# Editing a minibinder against a hemerythrin-like protein

The target is a hemerythrin-like domain-containing protein from Ramlibacter.

Target sequence: MAQQDACTLLDDDHNQVVRLFQQYKSAHQDNQKLLLARQICHELDVHTRIEEEIFYPAFRQAVGDEALVQESVHEHQEAKALIAKIEAASRPEDKVMLDLEDAILHHVNDEREKMFPQARKARNLDLFQLADQLQQRKAELMAAHPA

Starting binder: QLLAELTEFRRYLRRAARRGISPEDNYSFYKYITYLINKFFEENPDDDDEDSDIALRIYELLMAFLRSGDEEVLEQILDLLAALADAERRRRRR

Folding the sequences together gives this model.
Amino acid sequence: MAQQDACTLLDDDHNQVVRLFQQYKSAHQDNQKLLLARQICHELDVHTRIEEEIFYPAFRQAVGDEALVQESVHEHQEAKALIAKIEAASRPEDKVMLDLEDAILHHVNDEREKMFPQARKARNLDLFQLADQLQQRKAELMAAHPA
Amino acid sequence: QLLAELTEFRRYLRRAARRGISPEDNYSFYKYITYLINKFFEENPDDDDEDSDIALRIYELLMAFLRSGDEEVLEQILDLLAALADAERRRRRR
Repeated sequence: MAQQDACTLLDDDHNQVVRLFQQYKSAHQDNQKLLLARQICHELDVHTRIEEEIFYPAFRQAVGDEALVQESVHEHQEAKALIAKIEAASRPEDKVMLDLEDAILHHVNDEREKMFPQARKARNLDLFQLADQLQQRKAELMAAHPA
Repeated sequence: QLLAELTEFRRYLRRAARRGISPEDNYSFYKYITYLINKFFEENPDDDDEDSDIALRIYELLMAFLRSGDEEVLEQILDLLAALADAERRRRRR
């Protein structure tokens, strides 16, 4: 019914991942930690892909702030390096998970405080159409036919 | 109740498999199964490692299914959901 804009859709992904980190830190069993770590890594992989494929190019075109986009891509690269370490591990890597959480919280803050406000001010950026594109791509990346 | 939700999810998967699975179904599968598995762990924080192994295996098979679309993997998920439901049923009798 109510349509979300692209920034709200992406920020809902952020909130979901933050909740998963909180569950990870409360977990008692190694298998629960492994599940949560794998779920976090998967959801971050999908999230960074839709941002890099769809949101950042649209933001760059409409707003022109190349420095903000490059900062966000750099933050993604830091997270992807940590994700690779986590996915290679057969046991929980608590320190690497805490490092990933720190990197993600920094990234979330930068987008909330800098990029999303600029995107919402941009008159030539249809955030509702963009949300539809992001949502469709997210569903495709979760499906059996990845891009 | 977790047991009822596991049973309902198995029925949902069987219906989806019979009619043909869509990308929207796959996203729904991911959301629902991750919810159920996390709920299992929340309700069984210190319980039997065999049951937690089943839960983790269901997640692994789901991810393999999302990548491949292999219906034999989906059948394995259905079998393990039944096993997890049996585990939950045993827990309630204690």

All structures here were modeled rather than measured, so every effect on binding is a prediction.

## Variant 1

The binder's edits were asparagine 26 to leucine and phenylalanine 41 to tyrosine. Asn26 had rested against the target's Ala143, and Phe41 against its Gln29, Asn31, Gln32 and Leu35.

Predicted binding was improved, and both edits were carried forward. The new residues kept the same partners. Leucine may suit the nonpolar alanine, and tyrosine's hydroxyl the amide-rich surroundings, but their contributions were not separated.

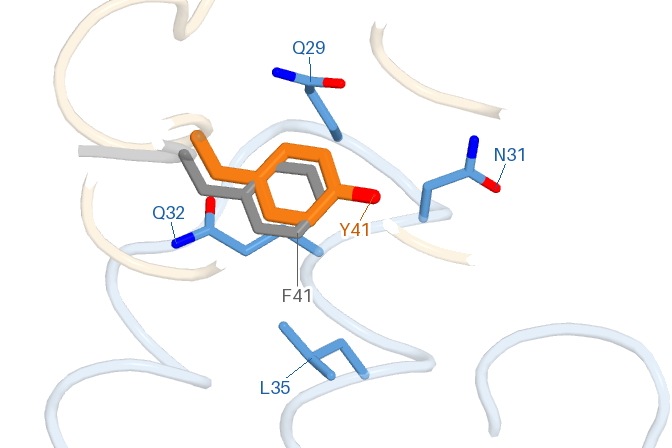
Phenylalanine 41 to tyrosine, with the old side chain gray, the new one orange, and target Gln29, Asn31, Gln32 and Leu35 blue. The close-ups each come from a single predicted structure, whose polar contacts are dashed; some don't hold up in repeat predictions, and the text doesn't count them.

## Variant 2

This variant changed tyrosine 27 to aspartate and aspartate 53 to asparagine. Tyr27 had hydrogen-bonded to target Lys138 and touched Met142, while Asp53 bonded to target Asn31.

The pair was predicted to be tolerated, but was not kept. Asp27 made no lasting contact and Asn53 preserved its bond, suggesting that neither the ring at 27 nor the charge at 53 was essential.

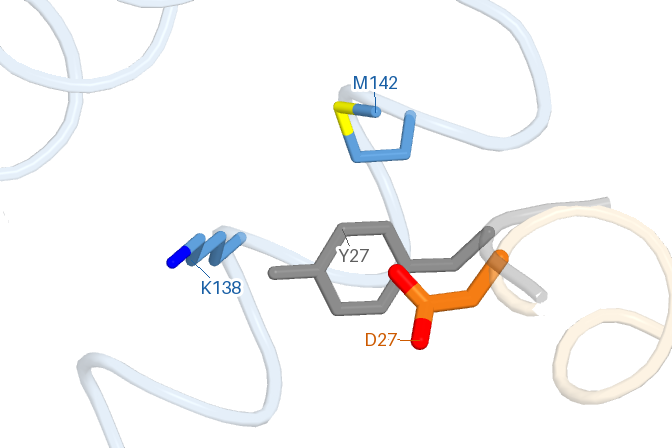
Tyrosine 27 to aspartate, near target Lys138 and Met142.

## Variant 3

The edits were tyrosine 41 to leucine, aspartate 47 to tyrosine and leucine 56 to serine. Tyr41 had covered target Gln29, Asn31, Gln32 and Leu35, Asp47 grazed Gln29, and Leu56 lay against Asn31, Leu34 and Leu35.

Together they were predicted to be severely damaging. Tyr47 hydrogen-bonded to target Gln29 and Gln32, but Leu41 and Ser56 hardly reached the target. Binder residue 37 also lost target Leu35, so uncovering that hydrophobic side chain probably outweighed the new bonds.

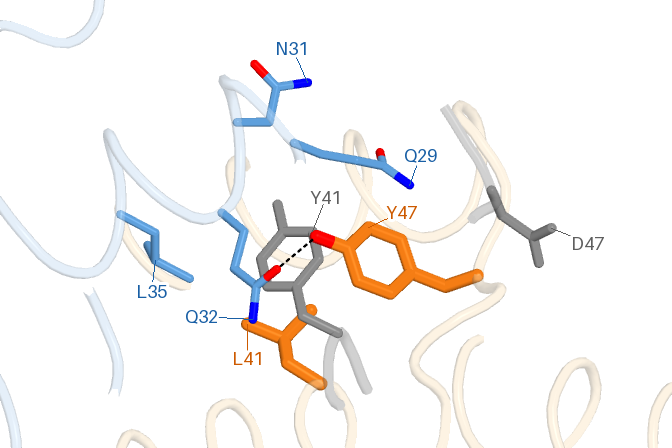
Tyrosine 41 to leucine and aspartate 47 to tyrosine, with target Gln29, Asn31, Gln32 and Leu35.

## Variant 4

Next came glutamate 24 to glutamine, asparagine 38 to leucine and serine 68 to threonine. Glu24 had no regular partner, Asn38 hydrogen-bonded to target Gln39, and Ser68 made a backbone bond to target His145.

Predicted binding was essentially unchanged, so the best design so far stood. Leu38 met target Leu35 and Leu36, Thr68 only brushed His145, and Gln24 stayed unengaged. Hydrophobic gains may have balanced lost hydrogen bonds.

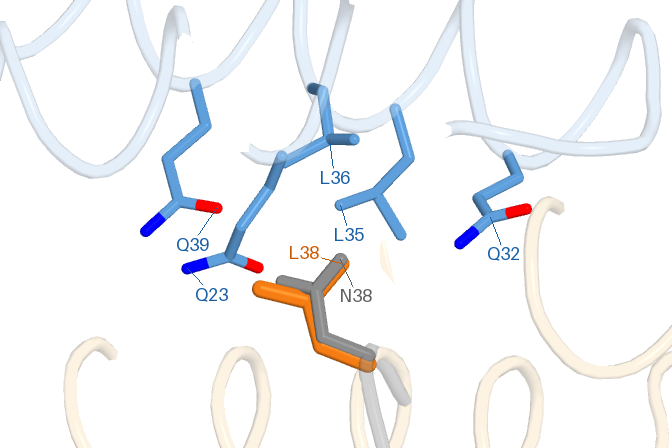
Asparagine 38 to leucine, among target Gln23, Gln32, Leu35, Leu36 and Gln39.

## Variant 5

The edits were tyrosine 27 to tryptophan and tyrosine 41 to glutamine. Tyr27 had engaged target Lys138 and Met142, and Tyr41 the patch from Gln29 to Leu35.

Both together were predicted to be tolerated, and neither was adopted. Trp27 touched the same partners without the hydrogen bond, while Gln41 retained only target Gln32. New bonds from binder Pro45 and Asp46 to target His28 may have compensated.

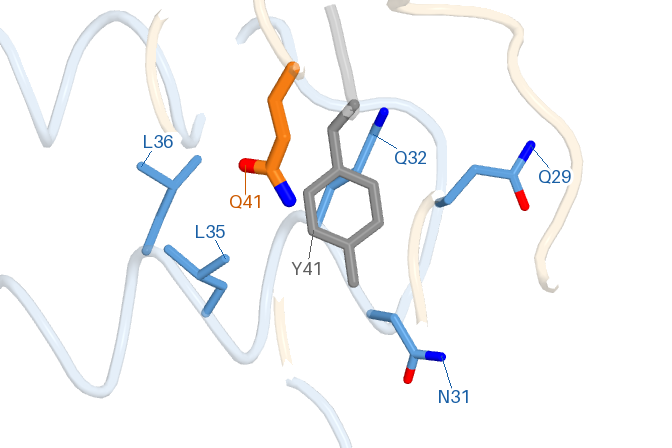
Tyrosine 41 to glutamine, beside target Gln29, Asn31, Gln32, Leu35 and Leu36.

## Variant 6

This variant combined glutamate 42 to tyrosine with tyrosine 59 to isoleucine. Glu42 had skimmed target Gln23 and Gln32. Tyr59 lay against target Leu35 and Arg38, hydrogen-bonding to the latter's backbone.

The result was computed to be highly unfavorable, with no reliable placement of the binder. Isoleucine lacks tyrosine's reach and hydroxyl, a plausible cause, though added bulk at 42 could also have mattered.

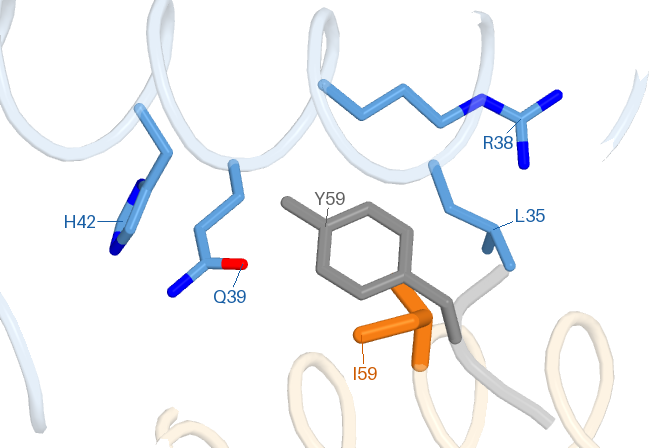
Tyrosine 59 to isoleucine, with target Leu35, Arg38, Gln39 and His42.

## Variant 7

The edits were tyrosine 41 to leucine, tyrosine 59 to serine and methionine 63 to tyrosine. Both original tyrosines had touched target Leu35, Tyr59 also held Arg38, and Met63 met His42.

Predicted binding was reduced. Leu41 shifted to target Gln32 and Leu36, Ser59 kept only Leu35, and Tyr63 contacted Arg38 and His42. The added ring apparently could not replace those removed around Leu35.

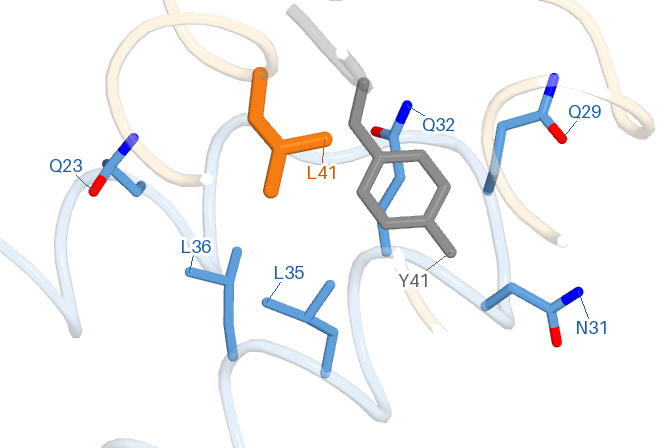
Tyrosine 41 to leucine, with target Gln23, Gln29, Asn31, Gln32, Leu35 and Leu36.

## Variant 8

Here the edits were tyrosine 30 to tryptophan and tyrosine 41 to histidine. Tyr30 had nestled against target His42, Glu43 and Met142, hydrogen-bonding to Glu43, while Tyr41 covered the Gln29 to Leu35 patch.

These edits were predicted to destabilize the complex greatly, leaving its geometry uncertain. Tryptophan is bulkier and has no hydroxyl to offer Glu43, so it may have fitted poorly, although His41 could share responsibility.

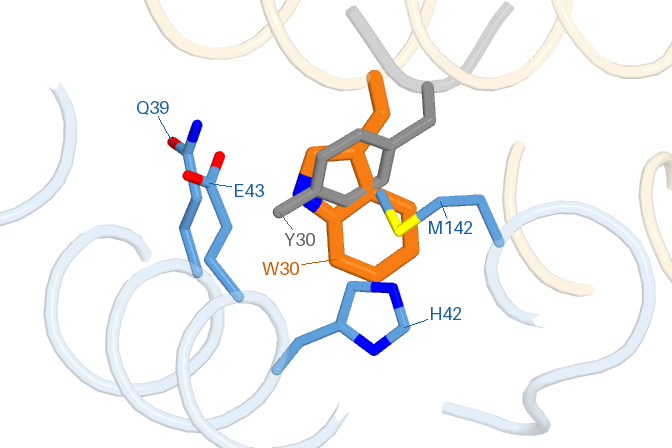
Tyrosine 30 to tryptophan, near target Gln39, His42, Glu43 and Met142.

## Variant 9

The edits were isoleucine 37 to leucine, asparagine 38 to leucine and phenylalanine 65 to tryptophan. Ile37 had touched target Leu35, Asn38 bonded to Gln39, and Phe65 had no persistent target contact.

The set was predicted to be advantageous and became the best design so far. Leu37 kept target Leu35, Leu38 met Leu35 and Leu36, and Trp65 remained off the interface. Closer hydrophobic packing is plausible, but Leu38 brought no net gain in variant 4, so it cannot take sole credit.

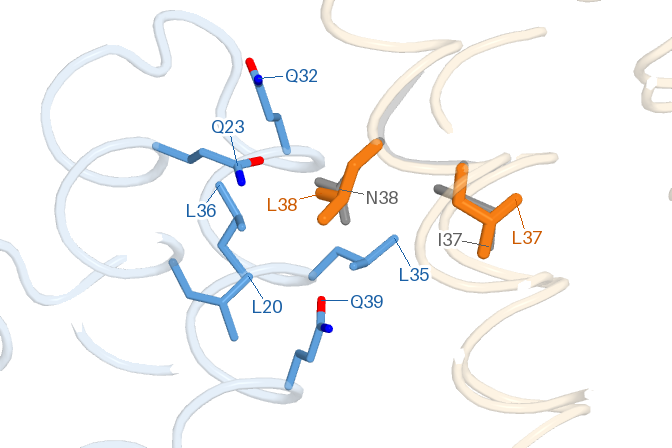
Asparagine 38 to leucine and isoleucine 37 to leucine, with target Leu20, Gln23, Gln32, Leu35, Leu36 and Gln39.

## Variant 10

This variant changed leucine 38 to proline and serine 52 to alanine. Leu38 had contacted target Leu35 and Leu36, and Ser52 hydrogen-bonded to Gln29 and Asn31.

Predicted binding was sharply reduced, and no dependable complex emerged. Proline lacks a backbone amide hydrogen and probably disturbed the binder's second helix, while alanine could not make serine's side-chain bonds.

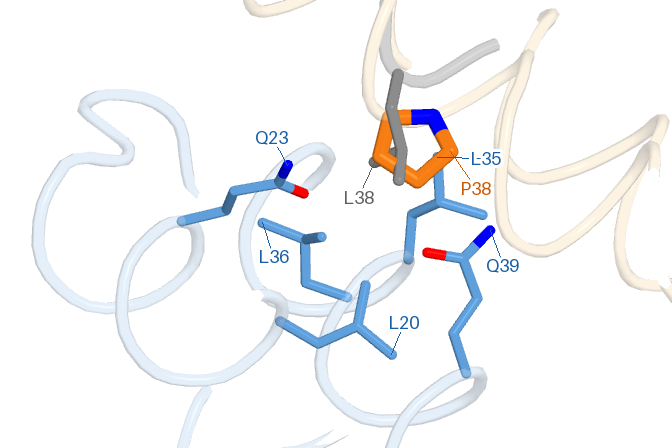
Leucine 38 to proline, near target Leu20, Gln23, Leu35, Leu36 and Gln39.

## Variant 11

The edits were aspartate 47 to serine, aspartate 49 to glutamate and aspartate 53 to alanine. Asp47 had grazed target Gln29, Asp49 had no stable partner, and Asp53 hydrogen-bonded to target Asn31.

The combination was computed to be favorable and was carried forward. Ser47 bonded to Gln29, and Glu49 took over bonding to Asn31, which Ala53 scarcely touched. Glutamate's extra length and serine's small hydroxyl may have matched these amides better.

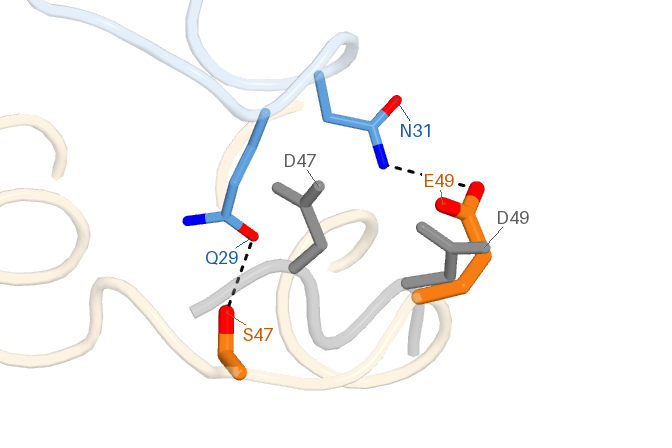
Aspartate 47 to serine and aspartate 49 to glutamate beside target Gln29 and Asn31, with the earlier binder superimposed on the new pose.

## Variant 12

Next were serine 52 to histidine, alanine 53 to valine and leucine 56 to proline. Ser52 had bonded to target Gln29 and Asn31, Ala53 brushed Asn31, and Leu56 touched Asn31, Leu34 and Leu35.

They were predicted to be very damaging, and the binder's position could not be resolved with confidence. Proline may have bent its third helix, and histidine may have crowded serine's site.

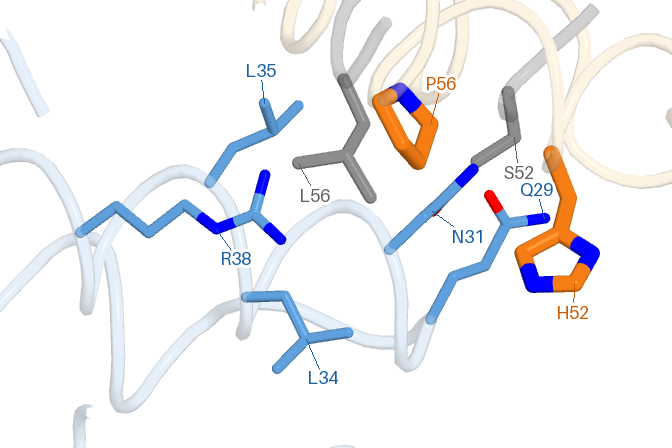
Leucine 56 to proline and serine 52 to histidine, with target Gln29, Asn31, Leu34, Leu35 and Arg38.

## Variant 13

The edits were alanine 16 to lysine, glutamate 60 to aspartate and leucine 66 to isoleucine. Ala16 lay off the interface, Glu60 formed a salt bridge with target Arg38, and Leu66 touched target Ala143.

Predicted binding stayed about level, and the edits were set aside. Lys16 remained unengaged, Asp60 kept the bridge, and Ile66 kept Ala143 while adding a backbone bond to target His145. Conserving charge and hydrophobicity seemed sufficient.

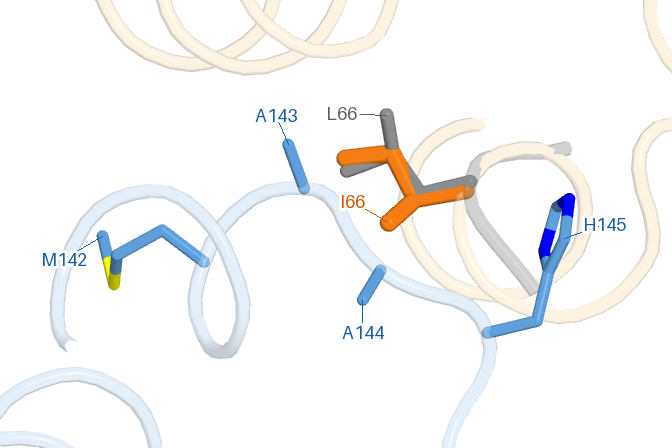
Leucine 66 to isoleucine, beside target Met142, Ala143, Ala144 and His145.

## Variant 14

This variant combined tyrosine 30 to tryptophan, glutamate 49 to arginine and alanine 55 to methionine. Tyr30 had contacted target His42, Glu43 and Met142, Glu49 bonded to Asn31, and Ala55 skimmed Leu35.

The outcome was computed to be strongly unfavorable, without a trustworthy binding arrangement. Its resemblance to variant 8 cast further suspicion on Trp30, though that edit was never tested alone.

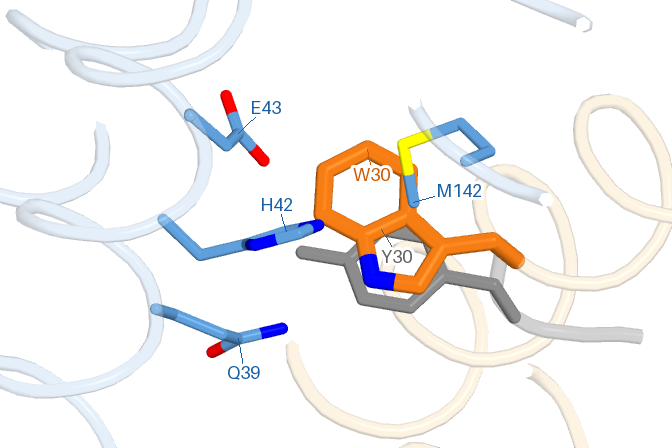
Tyrosine 30 to tryptophan, with target Gln39, His42, Glu43 and Met142.

## Variant 15

The edits were tyrosine 41 to threonine and arginine 67 to tyrosine. Tyr41 had lain against target Asn31, Gln32 and Leu35, while Arg67 grazed Ala144.

The pair was predicted to destabilize the complex. Thr41 kept only target Gln32, and Tyr67 lightly touched His145 and Pro146. Gln41 had been tolerated with similarly sparse contact, so the accompanying loss of bonds from binder Asn44 and Ser47 to target Gln29 may have contributed.

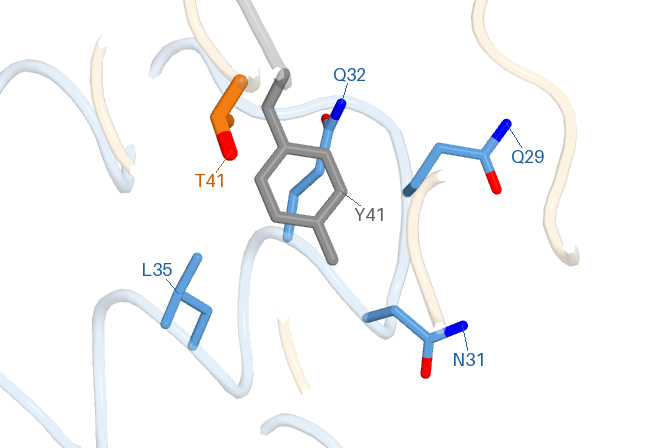
Tyrosine 41 to threonine, near target Gln29, Asn31, Gln32 and Leu35.

## Variant 16

Here the edits were proline 45 to aspartate, alanine 53 to glutamine and leucine 66 to asparagine. Pro45 had brushed target Gln29, Ala53 had brushed Asn31, and Leu66 rested against Ala143.

Predicted binding was greatly reduced. Asp45 and Gln53 remained marginal, while Asn66 still touched target Ala143 and bonded to its backbone. These contacts did not explain the decline.

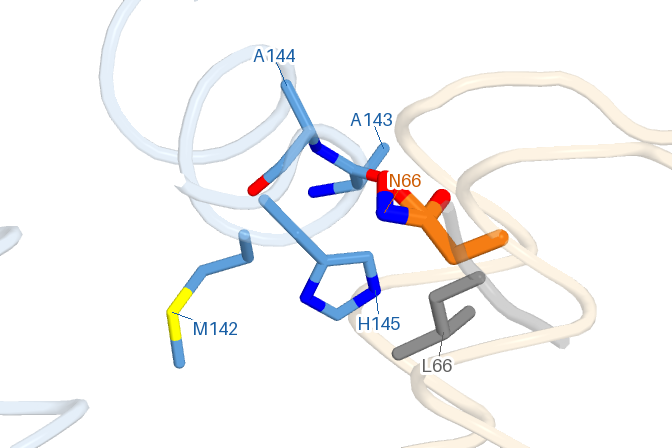
Leucine 66 to asparagine, with target Met142, Ala143, Ala144 and His145.

## Variant 17

The edits were leucine 37 to proline, methionine 63 to lysine and arginine 67 to proline. Leu37 had touched target Leu35, Met63 met His42, and Arg67 skimmed Ala144.

This was predicted to be severely damaging, and no credible pose was found. Prolines probably disrupted both interface helices, obscuring any effect of lysine's charge.

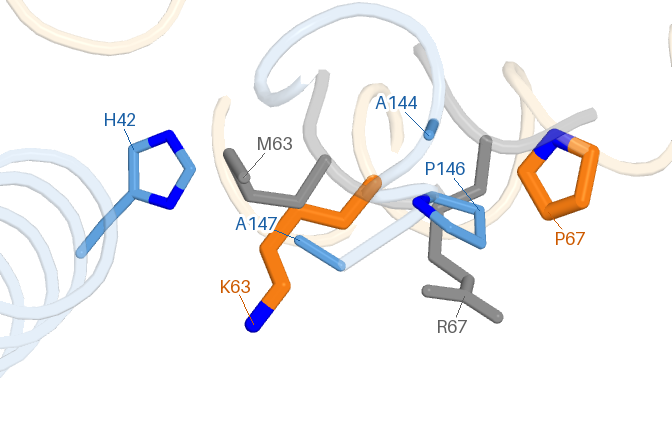
Arginine 67 to proline and methionine 63 to lysine, near target His42, Ala144, Pro146 and Ala147.

## What this target wants from a binder

The best design overall was variant 11, which included the edits of variants 1 and 9. Its interface was confidently modeled, and its predicted binding was much improved over the start.

Final binder: QLLAELTEFRRYLRRAARRGISPEDLYSFYKYITYLLLKFYEENPDSDEEDSAIALRIYELLMAWLRSGDEEVLEQILDLLAALADAERRRRRR

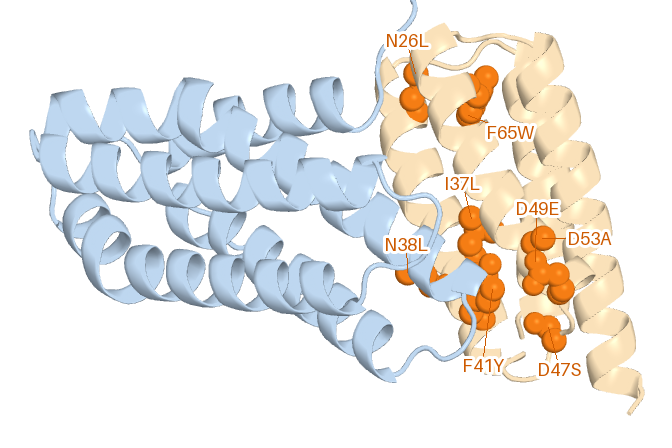
The final complex, with the target pale blue, the binder pale orange, and side chains differing from the start as orange spheres.

The predictions favored hydrophobic cover for target Leu34, Leu35 and Leu36, supplied by binder Leu37, Leu38, Tyr41, Leu56 and Tyr59. Beside this, they favored hydrogen-bonding partners for target Gln29 and Asn31: binder Ser47, Glu49, Ser52 and the backbone of Asn44.

Farther along, the favored design retained Tyr30 against target His42, Glu43 and Met142, Thr34 against Gln39, and Met63 against His42. Binder position 60 accepted either acid opposite target Arg38, nonpolar residues at 26 and 66 flanked target Ala143, and position 27 was permissive.

The predictions disfavored variants with helical prolines, tryptophan at 30, smaller residues at 56 or 59, or a replacement for Ser52. Replacing Tyr41 usually accompanied a decline, glutamine being the exception. Because edits always came in groups, each of these preferences is an inference.